The target is a LytTR family DNA-binding domain-containing protein from Pseudomonas, and the binder is a nanobody numbered sequentially along the chain shown.

Target sequence: MQILVIKAEEHYVRITTSRGEELVLYRFSNALADVAEEDGSRVHRSYWVRRCAVVSRRTHGKNMELLMSNGVVVPVSRCYHELVNKMVRVQG

Starting nanobody sequence: EVQLVESGGGVVQPGGSLRLSCVASRITDIPEVMAWYRQTPGNQRDWLATIDDSSNTYYADSVKGRFTVSRDNAKNTVYLQMNSLRPEDTALYYCRDLYRSYWGQGTLVTVSS

Predicted complex (target, then binder):
Amino acid sequence: MQILVIKAEEHYVRITTSRGEELVLYRFSNALADVAEEDGSRVHRSYWVRRCAVVSRRTHGKNMELLMSNGVVVPVSRCYHELVNKMVRVQG
Amino acid sequence: EVQLVESGGGVVQPGGSLRLSCVASRITDIPEVMAWYRQTPGNQRDWLATIDDSSNTYYADSVKGRFTVSRDNAKNTVYLQMNSLRPEDTALYYCRDLYRSYWGQGTLVTVSS
């Protein structure tokens, strides 16, 4: 089972995996620490994504979003735009 | 805008195979990223497989090794080859244009002994 997306939701994190989605009573900061060794990155104050699960990046004006392999759409905070551009450029 | 039509569903015995098709129409370009989902009554649609415009494929753990997604861009069609079918694969199967977020109407697959 592989984690694709972690989303902060108040006192919970929503963990999207290759098998499905779970809502877990857990701090986002702790979840980020748990995946620190994984090939992924925080891309928004409330989102972490796995690099290899990013299918495409799209931009509407100043807003940037990522389409994940399982159809989840992840917003990218402006301060992460450069990081995300480098992250997805490797795949092509 | 885009119209997606699934077909190929039917009744098969456990261990059997089916090939589902999803034809995309009413578009100027082939959909870039297409995915398959399935749904049983009372449950959310479960993601199964995705294929992007470079034919990279992605699979849910429950179907990896048994299902294969592919595409034929000349026909604006995406396929789901389902092998080694099990009763728990019984569901309504949908294709989805992930980028535009359009869904098809679904095609029913029943796996029963």
């Amino acid at each position: 089972m592989q984690i694709l997306v972690i989303k902060a939701e108040e006192h919970y994190v929503r963990i999207t995996t290759s098998r499905g989605e779970e809502l877990v009573l857990y701090r986002f900061s702790n979840a980020l620490a748990d995946v620190a060794e994984e090939d992924g990155s925080r891309v928004h104050r409330s989102y972490w994504v796995r690099r290899c699960a990013v299918v495409s990046r799209r931009t509407h004006g100043k807003n940037m979003e990522l389409l994940m392999s399982n159809g989840v759409v992840v917003p990218v905070s402006r301060c992460y735009h450069e990081l995300v551009n480098k992250m997805v450029r490797v795949q092509g | 805008e885009v119209q997606l039509v699934e077909s190929g569903g039917g009744v098969v015995q456990p261990g059997g195979s089916l090939r589902l098709s999803c034809v995309a129409s009413r578009i100027t370009d082939i959909p870039e990223v297409m995915a398959w989902y399935r749904q049983t009554p009372g449950n959310q649609r479960d993601w199964l497989a995705t294929i992007d415009d470079s034919s990279n494929t992605y699979y849910a753990d429950s179907v990896k090794g048994r299902f294969t997604v592919s595409r034929d861009n000349a026909k604006n069609t995406v396929y789901l080859q389902m092998n080694s079918l099990r009763p728990e694969d019984t569901a309504l199967y949908y294709c989805r244009d992930l980028y535009r977020s359009y869904w098809g109407q679904g095609t029913l697959v029943t796996v029963s002994s």

Every structure and every binding outcome reported here was computed from modelled complexes; none was measured.

After L98→M, the binder was predicted to hold on to the target more loosely than the parent, here the starting design. L98 sits in CDR3, where it packed against L67 and G71 of the target. The model could not place M98 reliably, so its new contacts are unknown. Methionine is also hydrophobic, so lost greasiness does not explain the result; its longer, unbranched shape may have fitted less well.

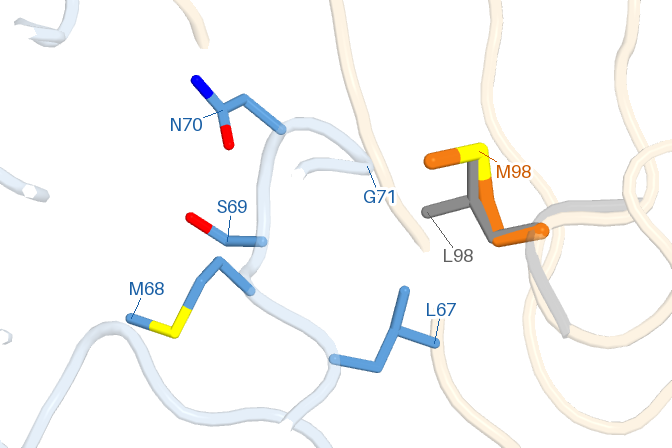
Close-up of L98→M laid onto the parent's pose, with the old side chain in gray, the new one in orange and target residues L67, M68, S69, N70 and G71 in blue. In every panel, a dashed line is a polar contact in that particular model; the discussion ignores those that don't recur across predictions.

When L98→Q was introduced into the same parent, the modelled complex with the target was weaker. The leucine's packing on target residues L67 and G71 was again at stake, and Q98 had no dependable position in the prediction. A likely reason is polarity: glutamine puts an amide where a hydrophobic side chain had faced L67.

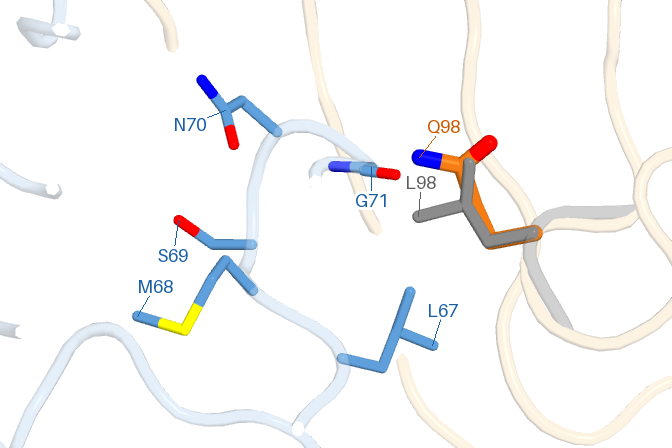
Close-up of L98→Q laid onto the parent's pose, with target residues L67, M68, S69, N70 and G71.

Grafting Y58→W onto the parent improved its predicted grip on the target. Residue 58 lies in CDR2, where the tyrosine packed on V55, in a target strand, and S69, in a target loop. The tryptophan kept both contacts and added a hydrogen bond from its side chain to the backbone of target residue C52. The larger aromatic ring system, which can also hydrogen-bond, probably suited this mixed surface better. W58 was carried forward into the parent.

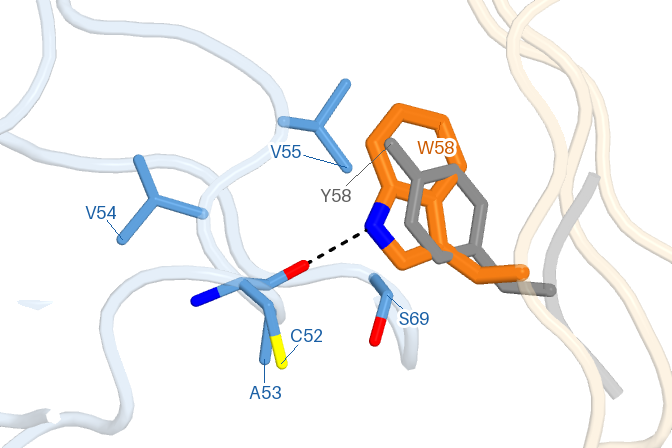
Close-up of Y58→W, with target residues C52, A53, V54, V55 and S69.

For the L98→F mutant, the predicted binding affinity declined sharply. In the parent, L98 still packed on L67 and G71 of the target, whereas F98 could not be positioned with confidence. Phenylalanine is hydrophobic but bulkier and flat, so size or shape may have been the problem. The parent kept its leucine.

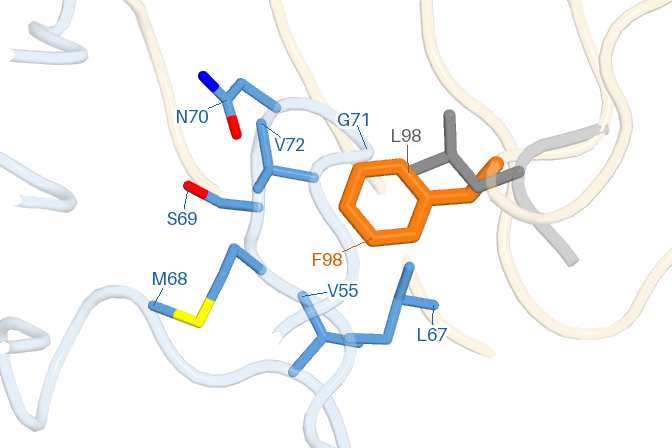
Close-up of L98→F laid onto the parent's pose, with target residues V55, L67, M68, S69, N70, G71 and V72.

Our model suggested that R96→A hindered recognition of the target. R96, in CDR3, made only marginal contact with target residues N70 and G71, and A96 made no lasting contact at all. The mutation removed both length and positive charge, but so slight a contact does not fully account for the loss.

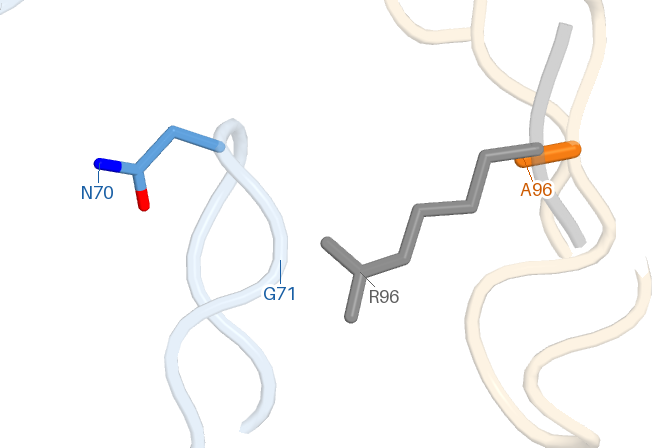
Close-up of R96→A, with target residues N70 and G71.

Introduced into this binder, Y99→K was a large setback for predicted binding. In the parent, this CDR3 tyrosine hydrogen-bonded to S56 and packed on R58 and L67, all in target strands. K99 had no trustworthy placement. Lysine lacks an aromatic ring and brings a positive charge close to the target's own R58, so lost packing and charge repulsion are both plausible causes.

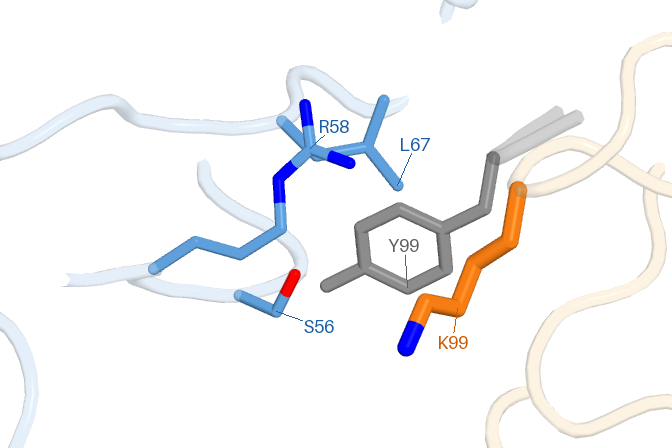
Close-up of Y99→K, with target residues S56, R58 and L67.

After Y99→D, the binder was predicted to hold on to the target more loosely than the parent. This mutation reversed the charge: D99 formed a salt bridge with the target's R58, but the hydrogen bond to S56 and the packing on R58 and L67 disappeared. The new attraction apparently did not make up for the loss of a large aromatic side chain.

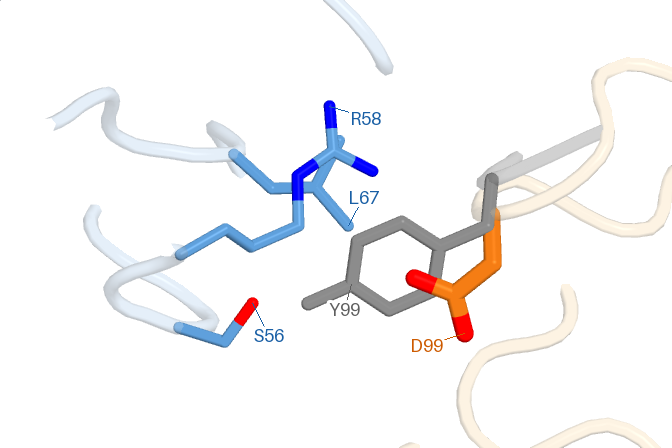
Close-up of Y99→D, with target residues S56, R58 and L67.

When W58→T and L98→V were introduced together, the modelled complex with the target was much weaker. W58 had bonded to the backbone of C52 and packed on V55 and S69, while L98 had covered L67 and G71. Neither replacement was placed clearly. Both are smaller, so lost packing is a reasonable inference, but this double mutant cannot divide the blame.

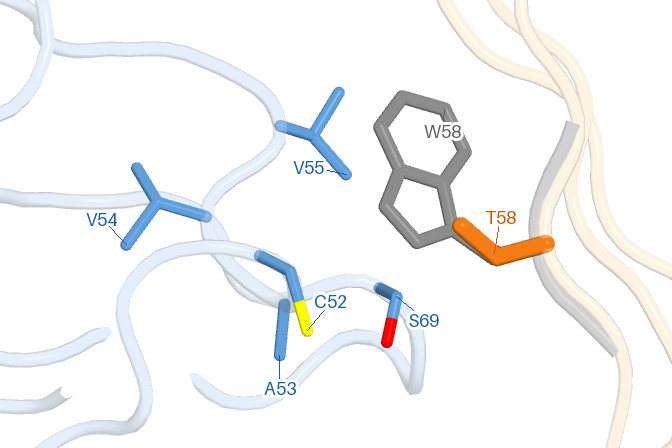
Close-up of W58→T laid onto the parent's pose, with target residues C52, A53, V54, V55 and S69.

Grafting R96→Q onto the parent greatly loosened its predicted grip on the target. Glutamine is polar but uncharged, and shorter than arginine. Its position was uncertain, and R96 had only brushed N70 and G71 of the target to begin with. Loss of the positive charge is common to this mutant and R96→A, yet the contacts do not explain such a large effect.

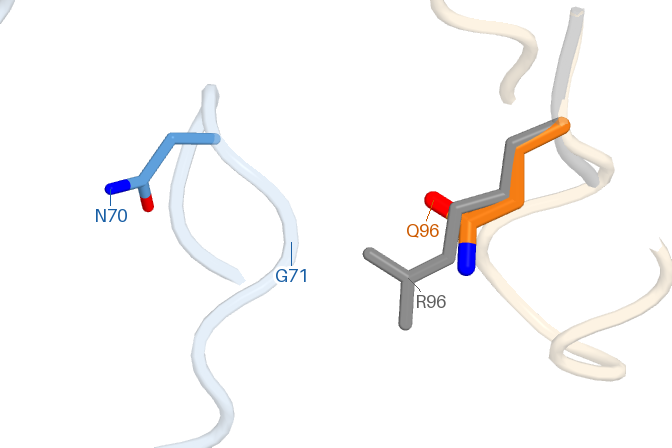
Close-up of R96→Q laid onto the parent's pose, with target residues N70 and G71.

For the L98→V mutant, the predicted binding affinity declined sharply. This tested the valine without the change at position 58, and it was severely damaging by itself. V98 was not confidently placed against L67 and G71 of the target. Valine is hydrophobic but shorter than leucine, so it may have filled the contact less completely.

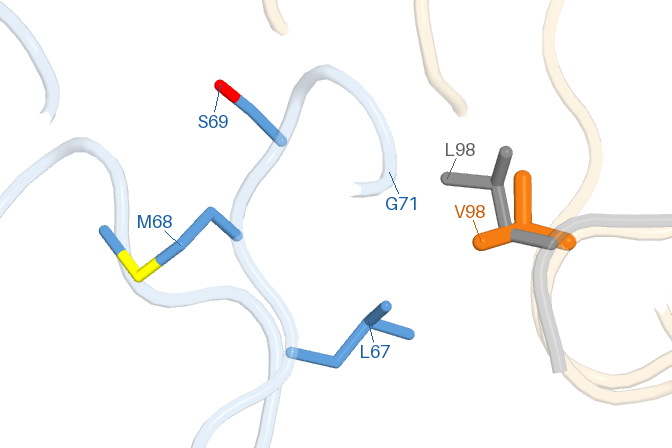
Close-up of L98→V laid onto the parent's pose, with target residues L67, M68, S69 and G71.

Our model suggested that D52→F combined with R96→H strongly hindered recognition of the target. D52, in CDR2, had grazed V55 of the target, and R96 had grazed N70 and G71. Neither new side chain had a clear position. The pair replaced an acid with a bulky aromatic and an arginine with a smaller ring, but the weak original contacts do not reveal which change did the harm.

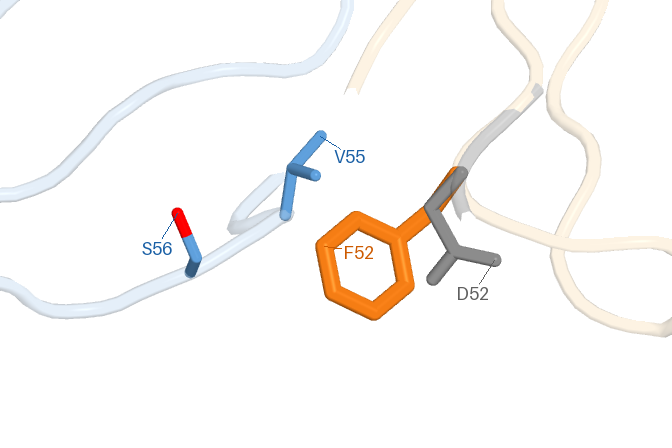
Close-up of D52→F laid onto the parent's pose, with target residues V55 and S56.

Introduced into this binder, T50→D together with Y99→V was a large setback for predicted binding. The side chain of T50, in CDR2, had hydrogen-bonded to the backbone of the target's S69, and Y99 had engaged S56, R58 and L67. Both replacements were left unresolved. Valine cannot form the tyrosine's side-chain hydrogen bond and has no ring, while aspartate adds a negative charge at position 50; their separate effects remain unknown.

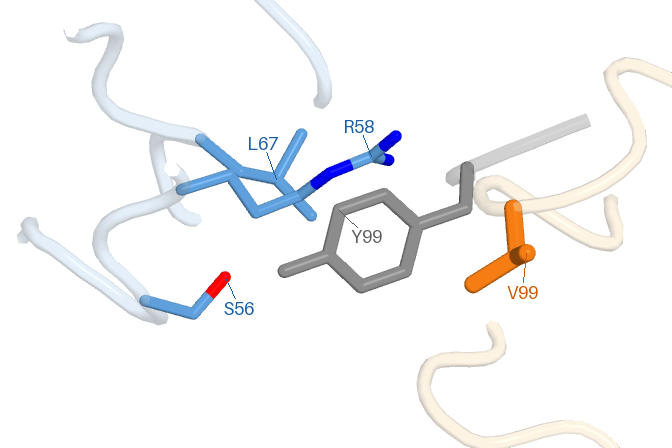
Close-up of Y99→V laid onto the parent's pose, with target residues S56, R58 and L67.

After D29→S and S101→N, the binder was predicted to hold on to the target more tightly than the parent. These residues lie in CDR1 and CDR3, and neither touched the target steadily before or after the change. The one gain recorded was elsewhere: the binder's framework residue D46 packed on the target's R19. The contacts do not show how the mutations produced this, or which mattered. Both joined W58 in the parent.

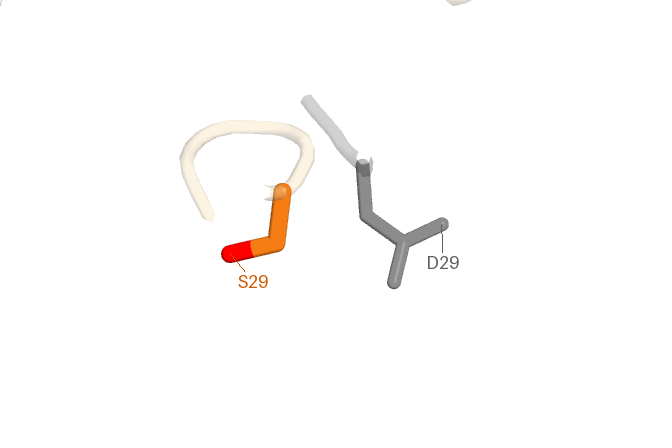
Close-up of D29→S, with no target residue close enough to be drawn.

When Y99→F was introduced, the modelled complex with the target was weaker. The parent's Y99 hydrogen-bonded to S56 and R58 of the target and packed on R58 and L67. F99 still packed on S56, R58 and L67, but both hydrogen bonds were gone, as was a salt bridge between the binder's D46 and the target's R19. Since phenylalanine is tyrosine without the hydroxyl, the aromatic ring alone was probably not enough.

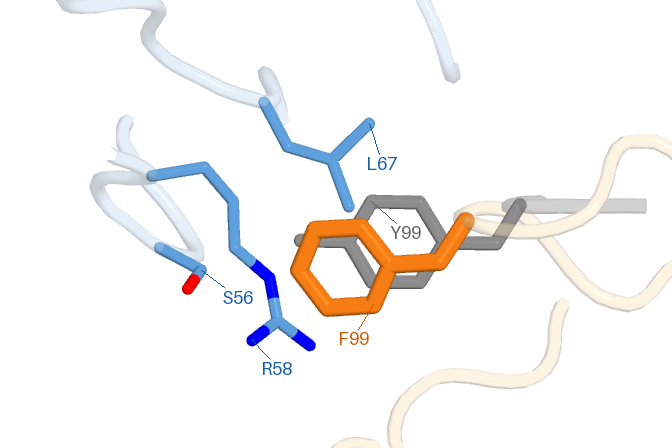
Close-up of Y99→F, with target residues S56, R58 and L67.

Grafting Y99→W onto the parent improved its predicted grip on the target. W99 kept the hydrogen bond to S56 and spread its packing across S56, R57, R58, E65, L67 and V73 of the target. Nearby, the binder's E32 gained a hydrogen bond to S56, and D61 gained one to S18 along with packing on R19. In exchange, D46 lost its contacts with R19, and W47 no longer packed on L4. The broader aromatic surface likely outweighed these losses. W99 entered the parent.

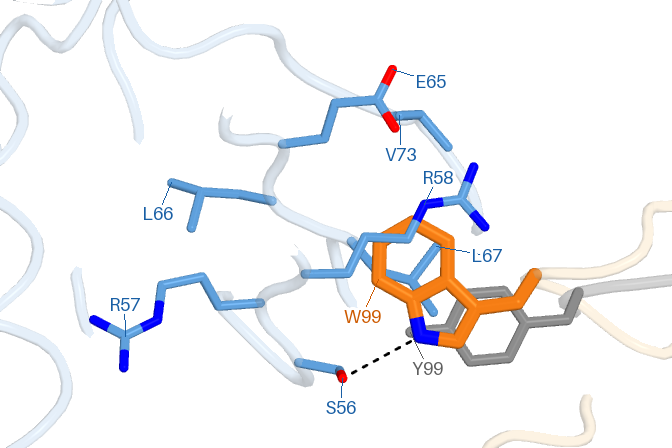
Close-up of Y99→W, with target residues S56, R57, R58, E65, L66, L67 and V73.

For the W99→T mutant, the predicted binding affinity declined sharply. Only a faint contact with the target's R58 survived from the tryptophan's wide footprint. The hydrogen bond from E32 to S56 and the salt bridge between D61 and R19 were lost too. Threonine can hydrogen-bond but is small and not aromatic, so the missing surface is the probable cause.

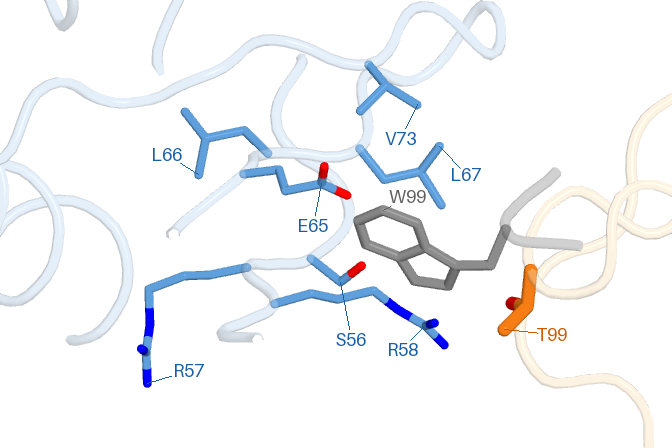
Close-up of W99→T, with target residues S56, R57, R58, E65, L66, L67 and V73.

The best design overall carried D29→S, Y58→W, Y99→W and S101→N, and was predicted to bind far more tightly than the starting nanobody.

Final nanobody sequence: EVQLVESGGGVVQPGGSLRLSCVASRITSIPEVMAWYRQTPGNQRDWLATIDDSSNTWYADSVKGRFTVSRDNAKNTVYLQMNSLRPEDTALYYCRDLWRNYWGQGTLVTVSS

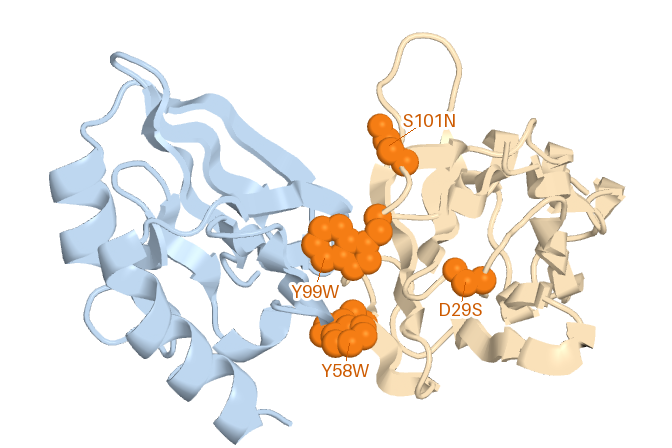
The whole final complex, with the target in pale blue, the binder in pale orange and the side chains that differ from the start as orange spheres.

Taken together, the predictions favored a binder that covers the target's strand residues V55 to R58 and L67 with hydrophobic and aromatic side chains, while hydrogen-bonding to the neighboring loop. Position 99 called for a large aromatic that can also hydrogen-bond: tryptophan did best, phenylalanine lacked the bonds, and lysine, aspartate and threonine lacked the ring. Valine there also fared badly, though only alongside T50→D. Position 58 favored tryptophan over tyrosine; threonine was tried only together with the harmful L98→V. Position 98 favored leucine over every replacement tried, whether longer, shorter, polar or aromatic.

R96 was best left as arginine, although its slight contacts do not say why. T50 and D52 are also sensibly kept, with less certainty, because they were changed only in pairs. V33, Y37, W47 and D61 were never varied, but the final model gave them clear roles: V33 packed on V55 and L67, the side chains of Y37 and W47 bonded to the backbones of N70 and S69, and D61 engaged S18 and R19. The predictions therefore advised against small side chains at 99, a positive charge beside R58, and any trade of aromatic surface for a lone salt bridge. The benefit of D29→S with S101→N remains a joint, unexplained one.